# Editing a minibinder against a bacterial CMP/dCMP-type deaminase domain-containing protein

Target sequence: MRPTWDQYFLRIAREVASRSVCLRHQIGAVIVRNKRILTAGYNGPPAGLKHCEARGGCLRDRKKIPSGTRLDEDYALHAEANALLQAALHGVSTDGATMYCTHGPCSLCAKLMINAGIKRVVSAKPYPNDFAAQLLCEAGVKQEEHT

Starting minibinder sequence: GIVEAFELLIAIAERLGDEERADFFRNMLDHYRAQVRREGELSEEDRAFWRRLQRIMLDALDATDEERAEFERLQRQ

The predicted pose of the binder on its target:
Amino acid sequence: MRPTWDQYFLRIAREVASRSVCLRHQIGAVIVRNKRILTAGYNGPPAGLKHCEARGGCLRDRKKIPSGTRLDEDYALHAEANALLQAALHGVSTDGATMYCTHGPCSLCAKLMINAGIKRVVSAKPYPNDFAAQLLCEAGVKQEEHT
Amino acid sequence: GIVEAFELLIAIAERLGDEERADFFRNMLDHYRAQVRREGELSEEDRAFWRRLQRIMLDALDATDEERAEFERLQRQ
């Protein structure tokens, strides 16, 4: 049986994630509208800054920060944010698009996606962030998990 | 090469009557060409990434054994 379009774009997001050099998690995202990829992103430091490996390890591991907490204490930007920023950099609207990501979004990325006009979020792994789910639901953004 | 492998993927999708897949593969070829225009000759790491994406694209098609063999040949160029 042929994969659905959602399964297909999630496979591509996983391949995008493989480009990440993050020591903790490799996360990938693709933004799609009308069966076309608009942009993609993976988690990583801002352009021109050193990777976690070059800094002697992940800041979050060195500070023993639990997964999913204190998300602003990281050198790396999230995959969703990087994908949205690539769209901004290249002048590509994301209004009406679907975000495919290997992982569910944090609350910050949920806010960014809402204001970027994302209408649907599809994730490959379980989403642990109740506040992000609440924000997406309140904004009318569909959130789906395809494990 | 990478361009020729995309052209084969498009041709396979067209033969199968799968216009949505053909359009998507054209979209992906456009992304590849845009990267080459920005960066010039791509690194081996970037080329390997594109080849892995193309294999995902091929796996979604009901390609013949002959088409799969030609795909492998083009990827090695």

Every structure and binding effect described here was predicted by computation, not measured.

## R21W

Engineered into the starting design, the first parent, R21W loosened predicted binding. Binder Arg21, in helix 2, had rested on target Trp5 and hydrogen-bonded to the Pro3 backbone, although it sat near the like-charged Arg2. Tryptophan removed that repulsion and reached target Trp5 and Tyr8, but gave up the hydrogen bond. Its large, rigid ring may have suited the space poorly. The edit was dropped.

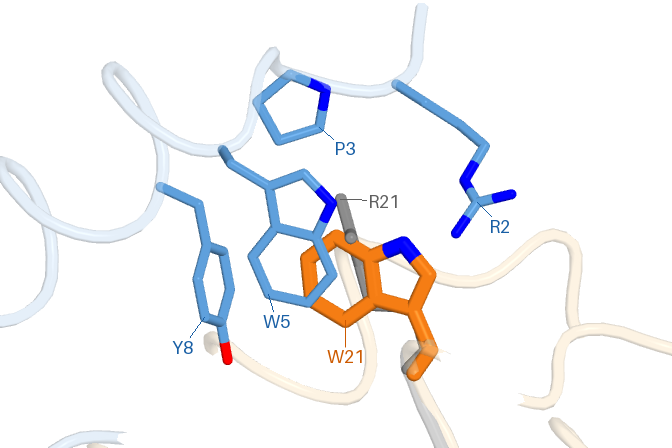
R21W, with the old side chain in gray, the new one in orange, and target Arg2, Pro3, Trp5 and Tyr8 in blue. These views use one predicted model apiece and draw its polar contacts as dashes; the discussion ignores those that don't recur across predictions.

## E20M/R52Y

As far as predicted binding went, E20M/R52Y was severely detrimental. In the parent, binder Glu20 hydrogen-bonded to target Trp5, while binder Arg52, in helix 3, formed a salt bridge with target Glu15. Neither replacement was suited to those polar roles, but the candidate could not be placed reliably, so the cause remained uncertain. Neither edit was kept.

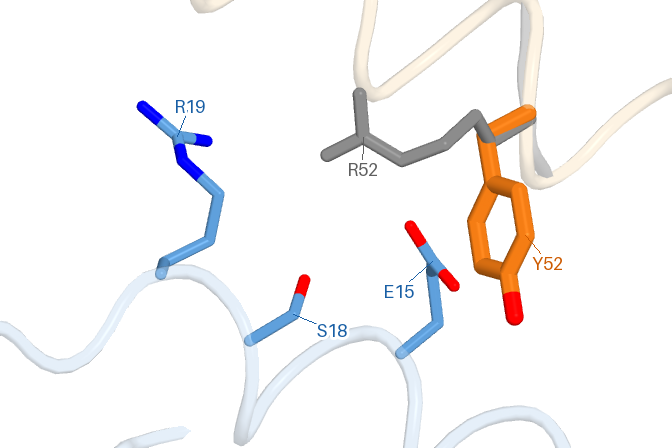
R52Y laid onto the parent's pose, beside target Glu15, Ser18 and Arg19.

## E45Q

When we introduced E45Q, predicted binding held steady. Binder Glu45, in helix 3, had formed a salt bridge with target Arg19, which the neutral glutamine only grazed. The bridge appeared dispensable, perhaps because binder Asp46 also paired with that arginine. The parent was retained.

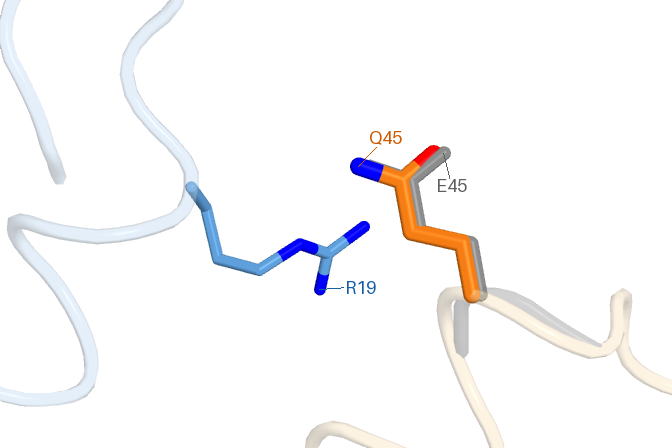
E45Q beside target Arg19.

## A60L/D62W

The next candidate, A60L/D62W, was modelled as a looser binder than the parent. Binder Ala60, at the end of helix 3, had touched target Tyr8 and made a backbone hydrogen bond to Arg2. Leucine added contact with target Pro3 but lost that bond. In the binder's adjoining loop, Trp62 hardly reached the target, much like the aspartate it replaced. The added bulk apparently bought little, and the pair was discarded.

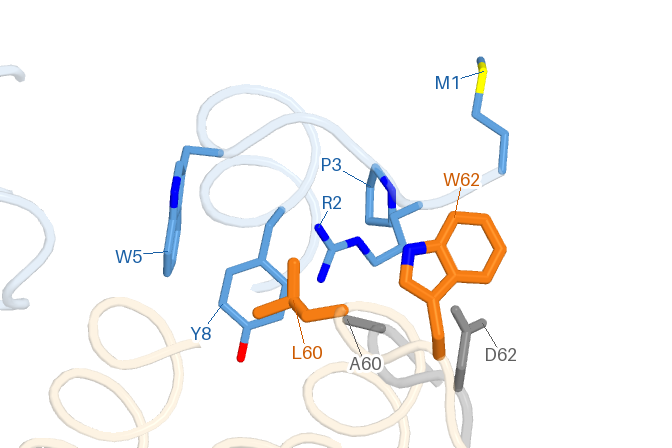
A60L/D62W near target Met1, Arg2, Pro3, Trp5 and Tyr8.

## F24Y

Computed against the parent, F24Y came out flat for binding. Binder Phe24, in helix 2, nestled among target Trp5, Tyr8, Phe9, Ile12 and Ile37. Tyrosine kept most of this hydrophobic packing and hydrogen-bonded to Tyr8, but no longer reached Ile12. Binder Ile56 picked up that contact, while binder Ala60 lost its bond to target Arg2. Gains and losses seemed to cancel, and the parent stayed.

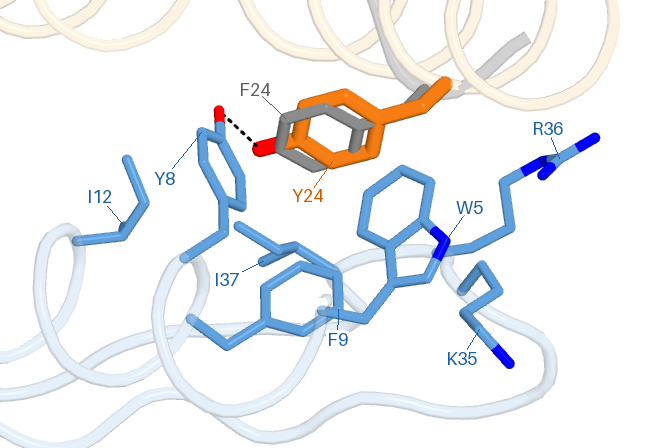
F24Y among target Trp5, Tyr8, Phe9, Ile12 and Ile37.

## F49I

Built into the parent, F49I greatly loosened predicted binding. Binder Phe49, in helix 3, had lain across target Glu15, Val16 and Arg19, whereas isoleucine reached only Arg19. Even charged side chains offer nonpolar stems for a ring to cover, and a short, branched replacement may have fitted this surface awkwardly. The edit was rejected.

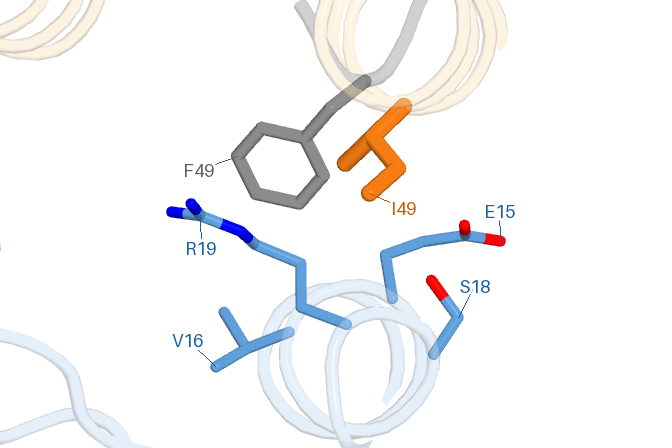
F49I facing target Glu15, Val16, Ser18 and Arg19.

## F24Y/F49M

For modelled binding, F24Y/F49M was highly detrimental. The parent's phenylalanines had covered the target's aromatic cluster and the surface around its Val16, but this candidate yielded no trustworthy bound arrangement. Since F24Y alone had been neutral, suspicion fell on the methionine or on the combination. The parent was unchanged.

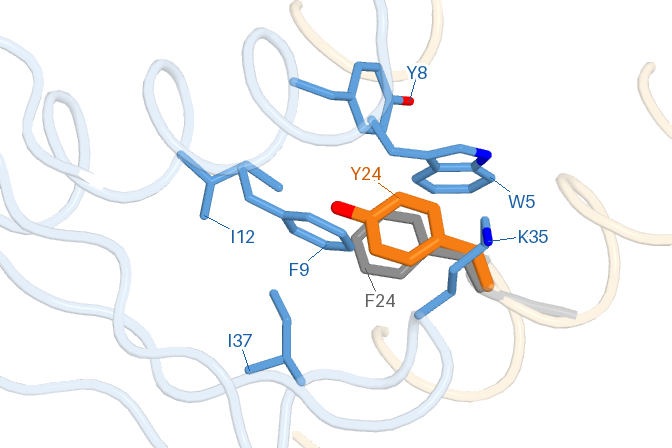
F24Y with target Trp5, Tyr8, Phe9, Ile12, Lys35 and Ile37.

## F24L/F49G

On introducing F24L/F49G, we saw steady binding in the prediction. Binder Leu24 kept target Tyr8, Phe9 and Ile37 but lost Trp5 and Ile12. Binder Gly49 scarcely brushed target Glu15, and binder Glu20 lost its hydrogen bond to Trp5. These contacts did not explain the tolerance, which cautioned against blaming the F49I result on lost packing alone. Neither edit was adopted.

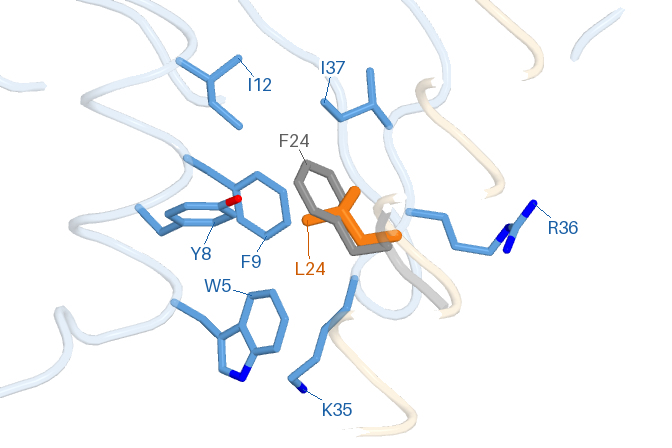
F24L amid target Trp5, Tyr8, Phe9, Ile12 and Ile37.

## R21Y/H31R

Evaluating R21Y/H31R gave a far looser predicted binder than the parent. Binder Tyr21 traded the arginine's hydrogen bond to target Pro3 for packing against Arg2 and Tyr8, while keeping Trp5. Farther along helix 2, binder Arg31 preserved the histidine's bond to the target Ile37 backbone and added one to Leu38. The richer contacts offered no clear reason for the decline, and both edits were abandoned.

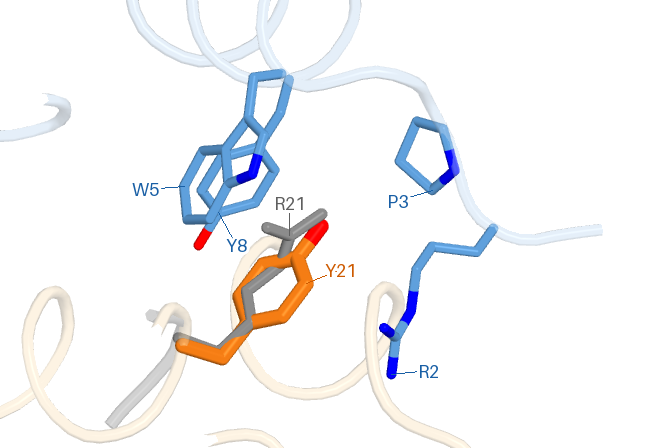
R21Y next to target Arg2, Pro3, Trp5 and Tyr8.

## R21H/F49Y

Compared with the parent, R21H/F49Y left computed binding level. Binder His21 lost the bond to target Pro3, but hydrogen-bonded to Arg2, formerly a like-charged neighbour, and leaned on Trp5 and Tyr8. Binder Tyr49 covered the same target residues as phenylalanine, as might be expected of so similar a ring. The parent remained in place.

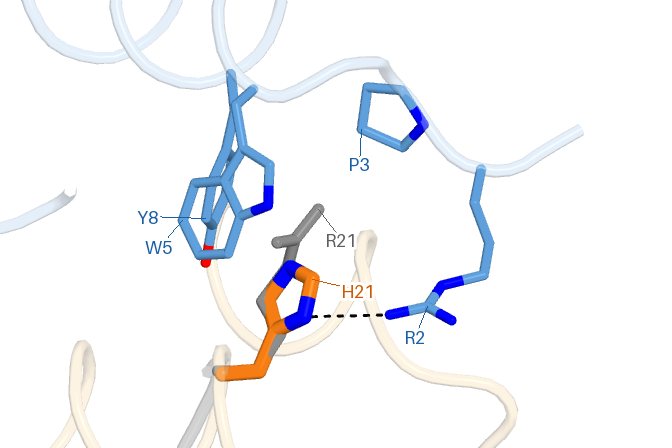
R21H alongside target Arg2, Pro3, Trp5 and Tyr8.

## N27S/E45D

Engineered into the parent, N27S/E45D tightened predicted binding. Binder Asn27, in helix 2, had lain against target Arg36 and hydrogen-bonded to the Ile37 backbone, while serine only skimmed Arg36. The shorter acid at binder position 45 gave up the salt bridge to target Arg19, and binder Ala60 lost its bond to target Arg2. These losses did not account for the gain, nor could either edit be credited alone. This candidate became the parent.

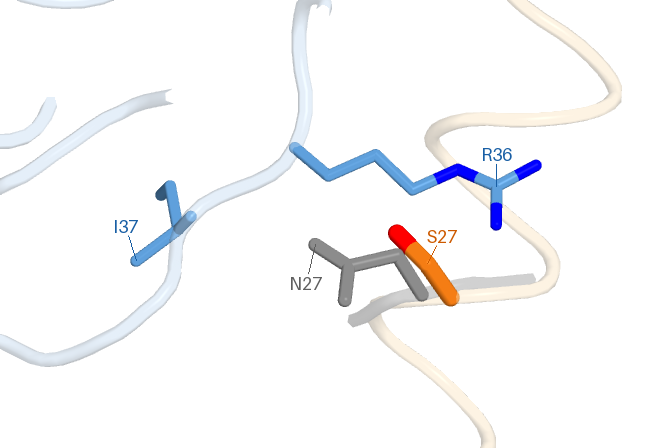
N27S beside target Arg36 and Ile37.

## E20Y/M28R

In terms of expected binding, E20Y/M28R was very damaging. In the new parent, binder Glu20 hydrogen-bonded to target Trp5 and formed a salt bridge with Lys35, while binder Met28 rested on target Ile37. Removing a charge pair and putting a charge against a hydrophobic residue were both plausible costs, but the modelled complex was too uncertain to tell. The edits were set aside.

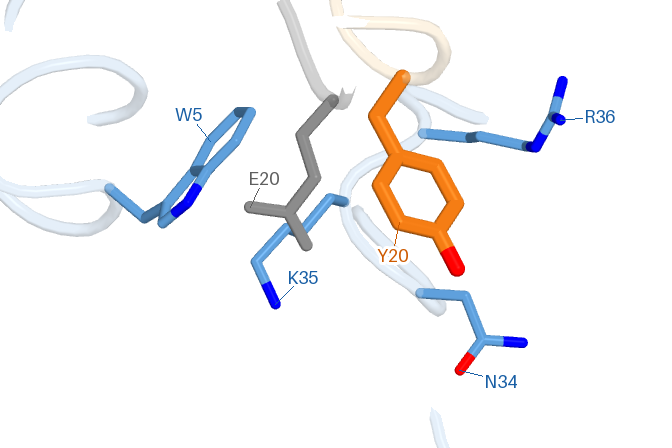
E20Y near target Trp5, Asn34, Lys35 and Arg36.

## F24R/I56L

When we introduced F24R/I56L, predicted binding became much looser. Binder Phe24 had occupied the target's hydrophobic cluster, and binder Ile56 had met target Tyr8, Arg11 and Glu15. No dependable placement emerged for the candidate. Burying arginine's charge in the cluster was a likely penalty, although the leucine could also have contributed. The parent was kept.

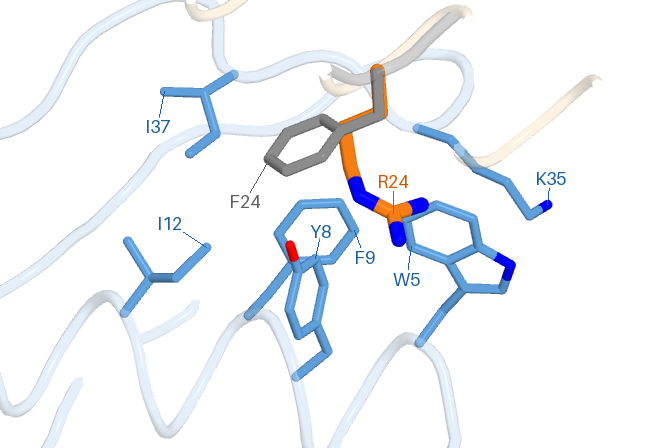
F24R laid onto the parent's pose, among target Trp5, Tyr8, Phe9, Ile12 and Ile37.

## E20D/R21M

The candidate carrying E20D/R21M was predicted to be a tighter binder than the parent. Binder Asp20 held the salt bridge to target Lys35 but lost the hydrogen bond to Trp5. Binder Met21 gave up the bond to target Pro3 and settled against Trp5 and Tyr8, removing a positive charge from beside Arg2. That target arginine regained its hydrogen bond with binder Ala60 and also met binder Asp62. A flexible, neutral side chain may have relieved repulsion without tryptophan's bulk, though the edits were not separated. Both were carried forward.

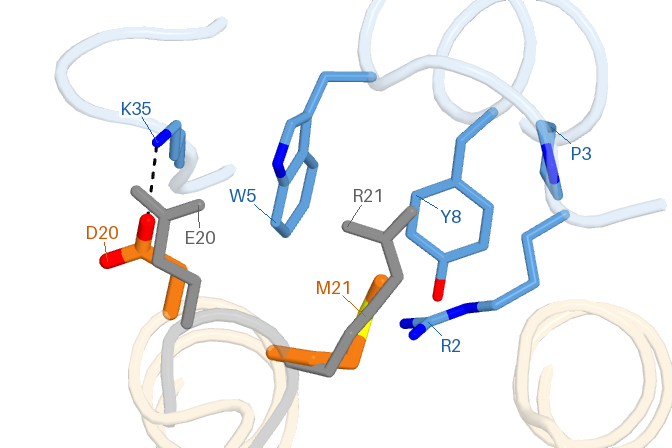
E20D/R21M with target Arg2, Pro3, Trp5, Tyr8 and Lys35.

## F24H

Computed against this parent, F24H was positive for binding. Binder His24 retained the packing against target Trp5, Tyr8, Phe9 and Ile37, and added hydrogen bonds to Tyr8 and the Lys35 backbone. It left target Ile12, which binder Leu53 and Ile56 now covered, while binder Met57 replaced Met21 against target Tyr8. The compact, polar ring probably satisfied hydrogen-bonding groups at the cluster's edge while still filling much of the space. The edit joined the parent.

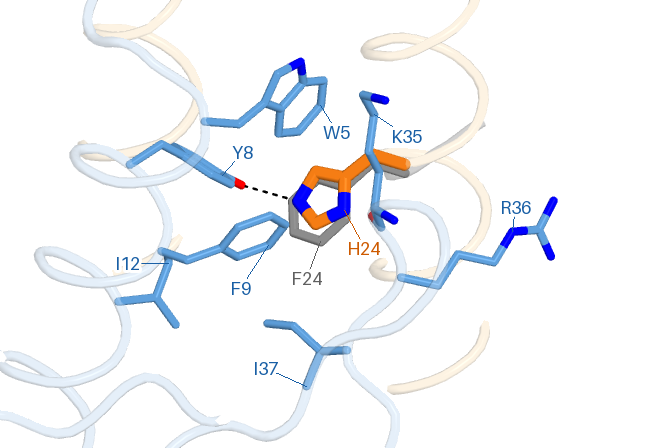
F24H surrounded by target Trp5, Tyr8, Phe9, Ile12, Lys35 and Ile37.

## F49I/L61E

Placed in the parent, F49I/L61E sharply loosened modelled binding. Binder Phe49 had spanned target Glu15, Val16 and Arg19, whereas the binder's loop residue Leu61 had made only glancing contact with target Arg2. The candidate's bound position was unresolved, but the earlier result for F49I alone made that edit the likelier cause. Neither edit was retained.

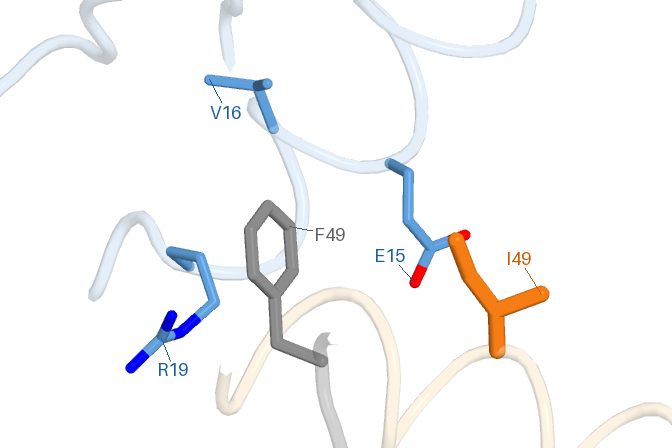
F49I laid onto the parent's pose, opposite target Glu15, Val16 and Arg19.

## M21L/F25M

As far as predicted binding was concerned, M21L/F25M was neutral. Binder Leu21 lay against target Trp5 as methionine had, suggesting that either aliphatic side chain could serve. Binder Phe25, also in helix 2, had only grazed target Tyr8, and its replacement made no consistent contact. The parent stood.

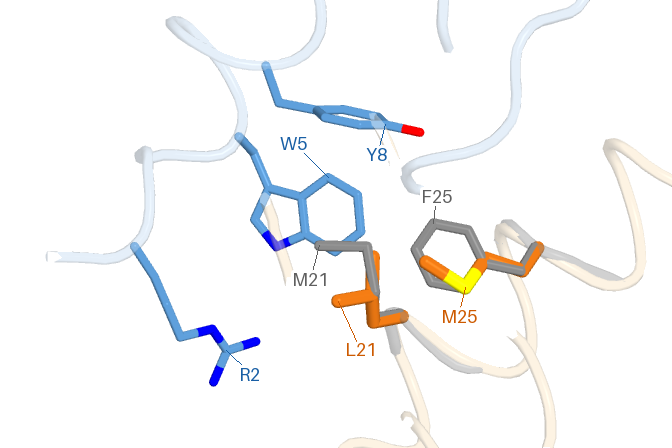
M21L/F25M near target Arg2, Trp5 and Tyr8.

## The final design and what the target favored

The best design carried E20D/R21M/F24H/N27S/E45D. It was predicted to bind far better than the starting design, with a confidently modelled interface.

Final sequence: GIVEAFELLIAIAERLGDEDMADHFRSMLDHYRAQVRREGELSEDDRAFWRRLQRIMLDALDATDEERAEFERLQRQ

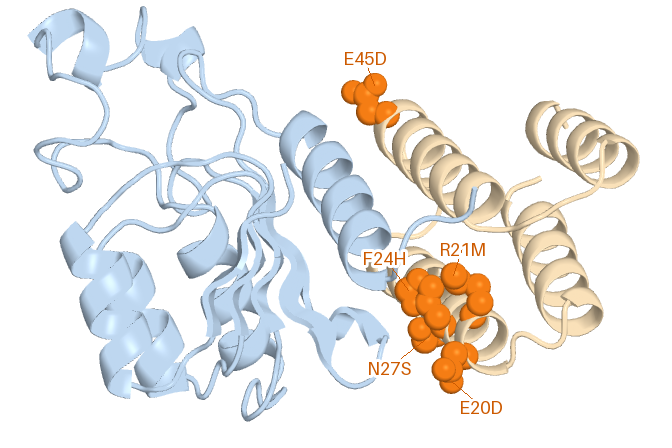
The final complex, with the target in pale blue, the binder in pale orange, and side chains that differ from the start as orange spheres.

On binder helix 2, the predictions favored histidine at position 24, where a small ring could both pack into the target's aromatic cluster and form hydrogen bonds. They also favored an acid at 20, near target Lys35, together with methionine or leucine at 21, against target Trp5. Binder Met28 and His31 held the side chain and backbone of target Ile37, respectively. Binder Ser27 and Asp45 were favored as a pair, for unclear reasons.

On helix 3, the best model used hydrophobic Leu53, Ile56 and Met57 to cover target Tyr8 and Ile12, with a small alanine at 60. An aromatic ring at binder position 49 was the safest choice, although glycine was tolerated alongside F24L. Complementary charges completed the interface, with binder Asp18, Asp46 and Arg52 meeting target Arg2, Arg19 and Glu15, respectively.

The predictions argued most directly against isoleucine at binder position 49 and tryptophan at 21. With less certainty, because the edits came in pairs, they disfavored arginine at 24, 28 or 31, tyrosine at 21, methionine at 49, added bulk at 60 and 62, and removal of the charges at 20 and 52.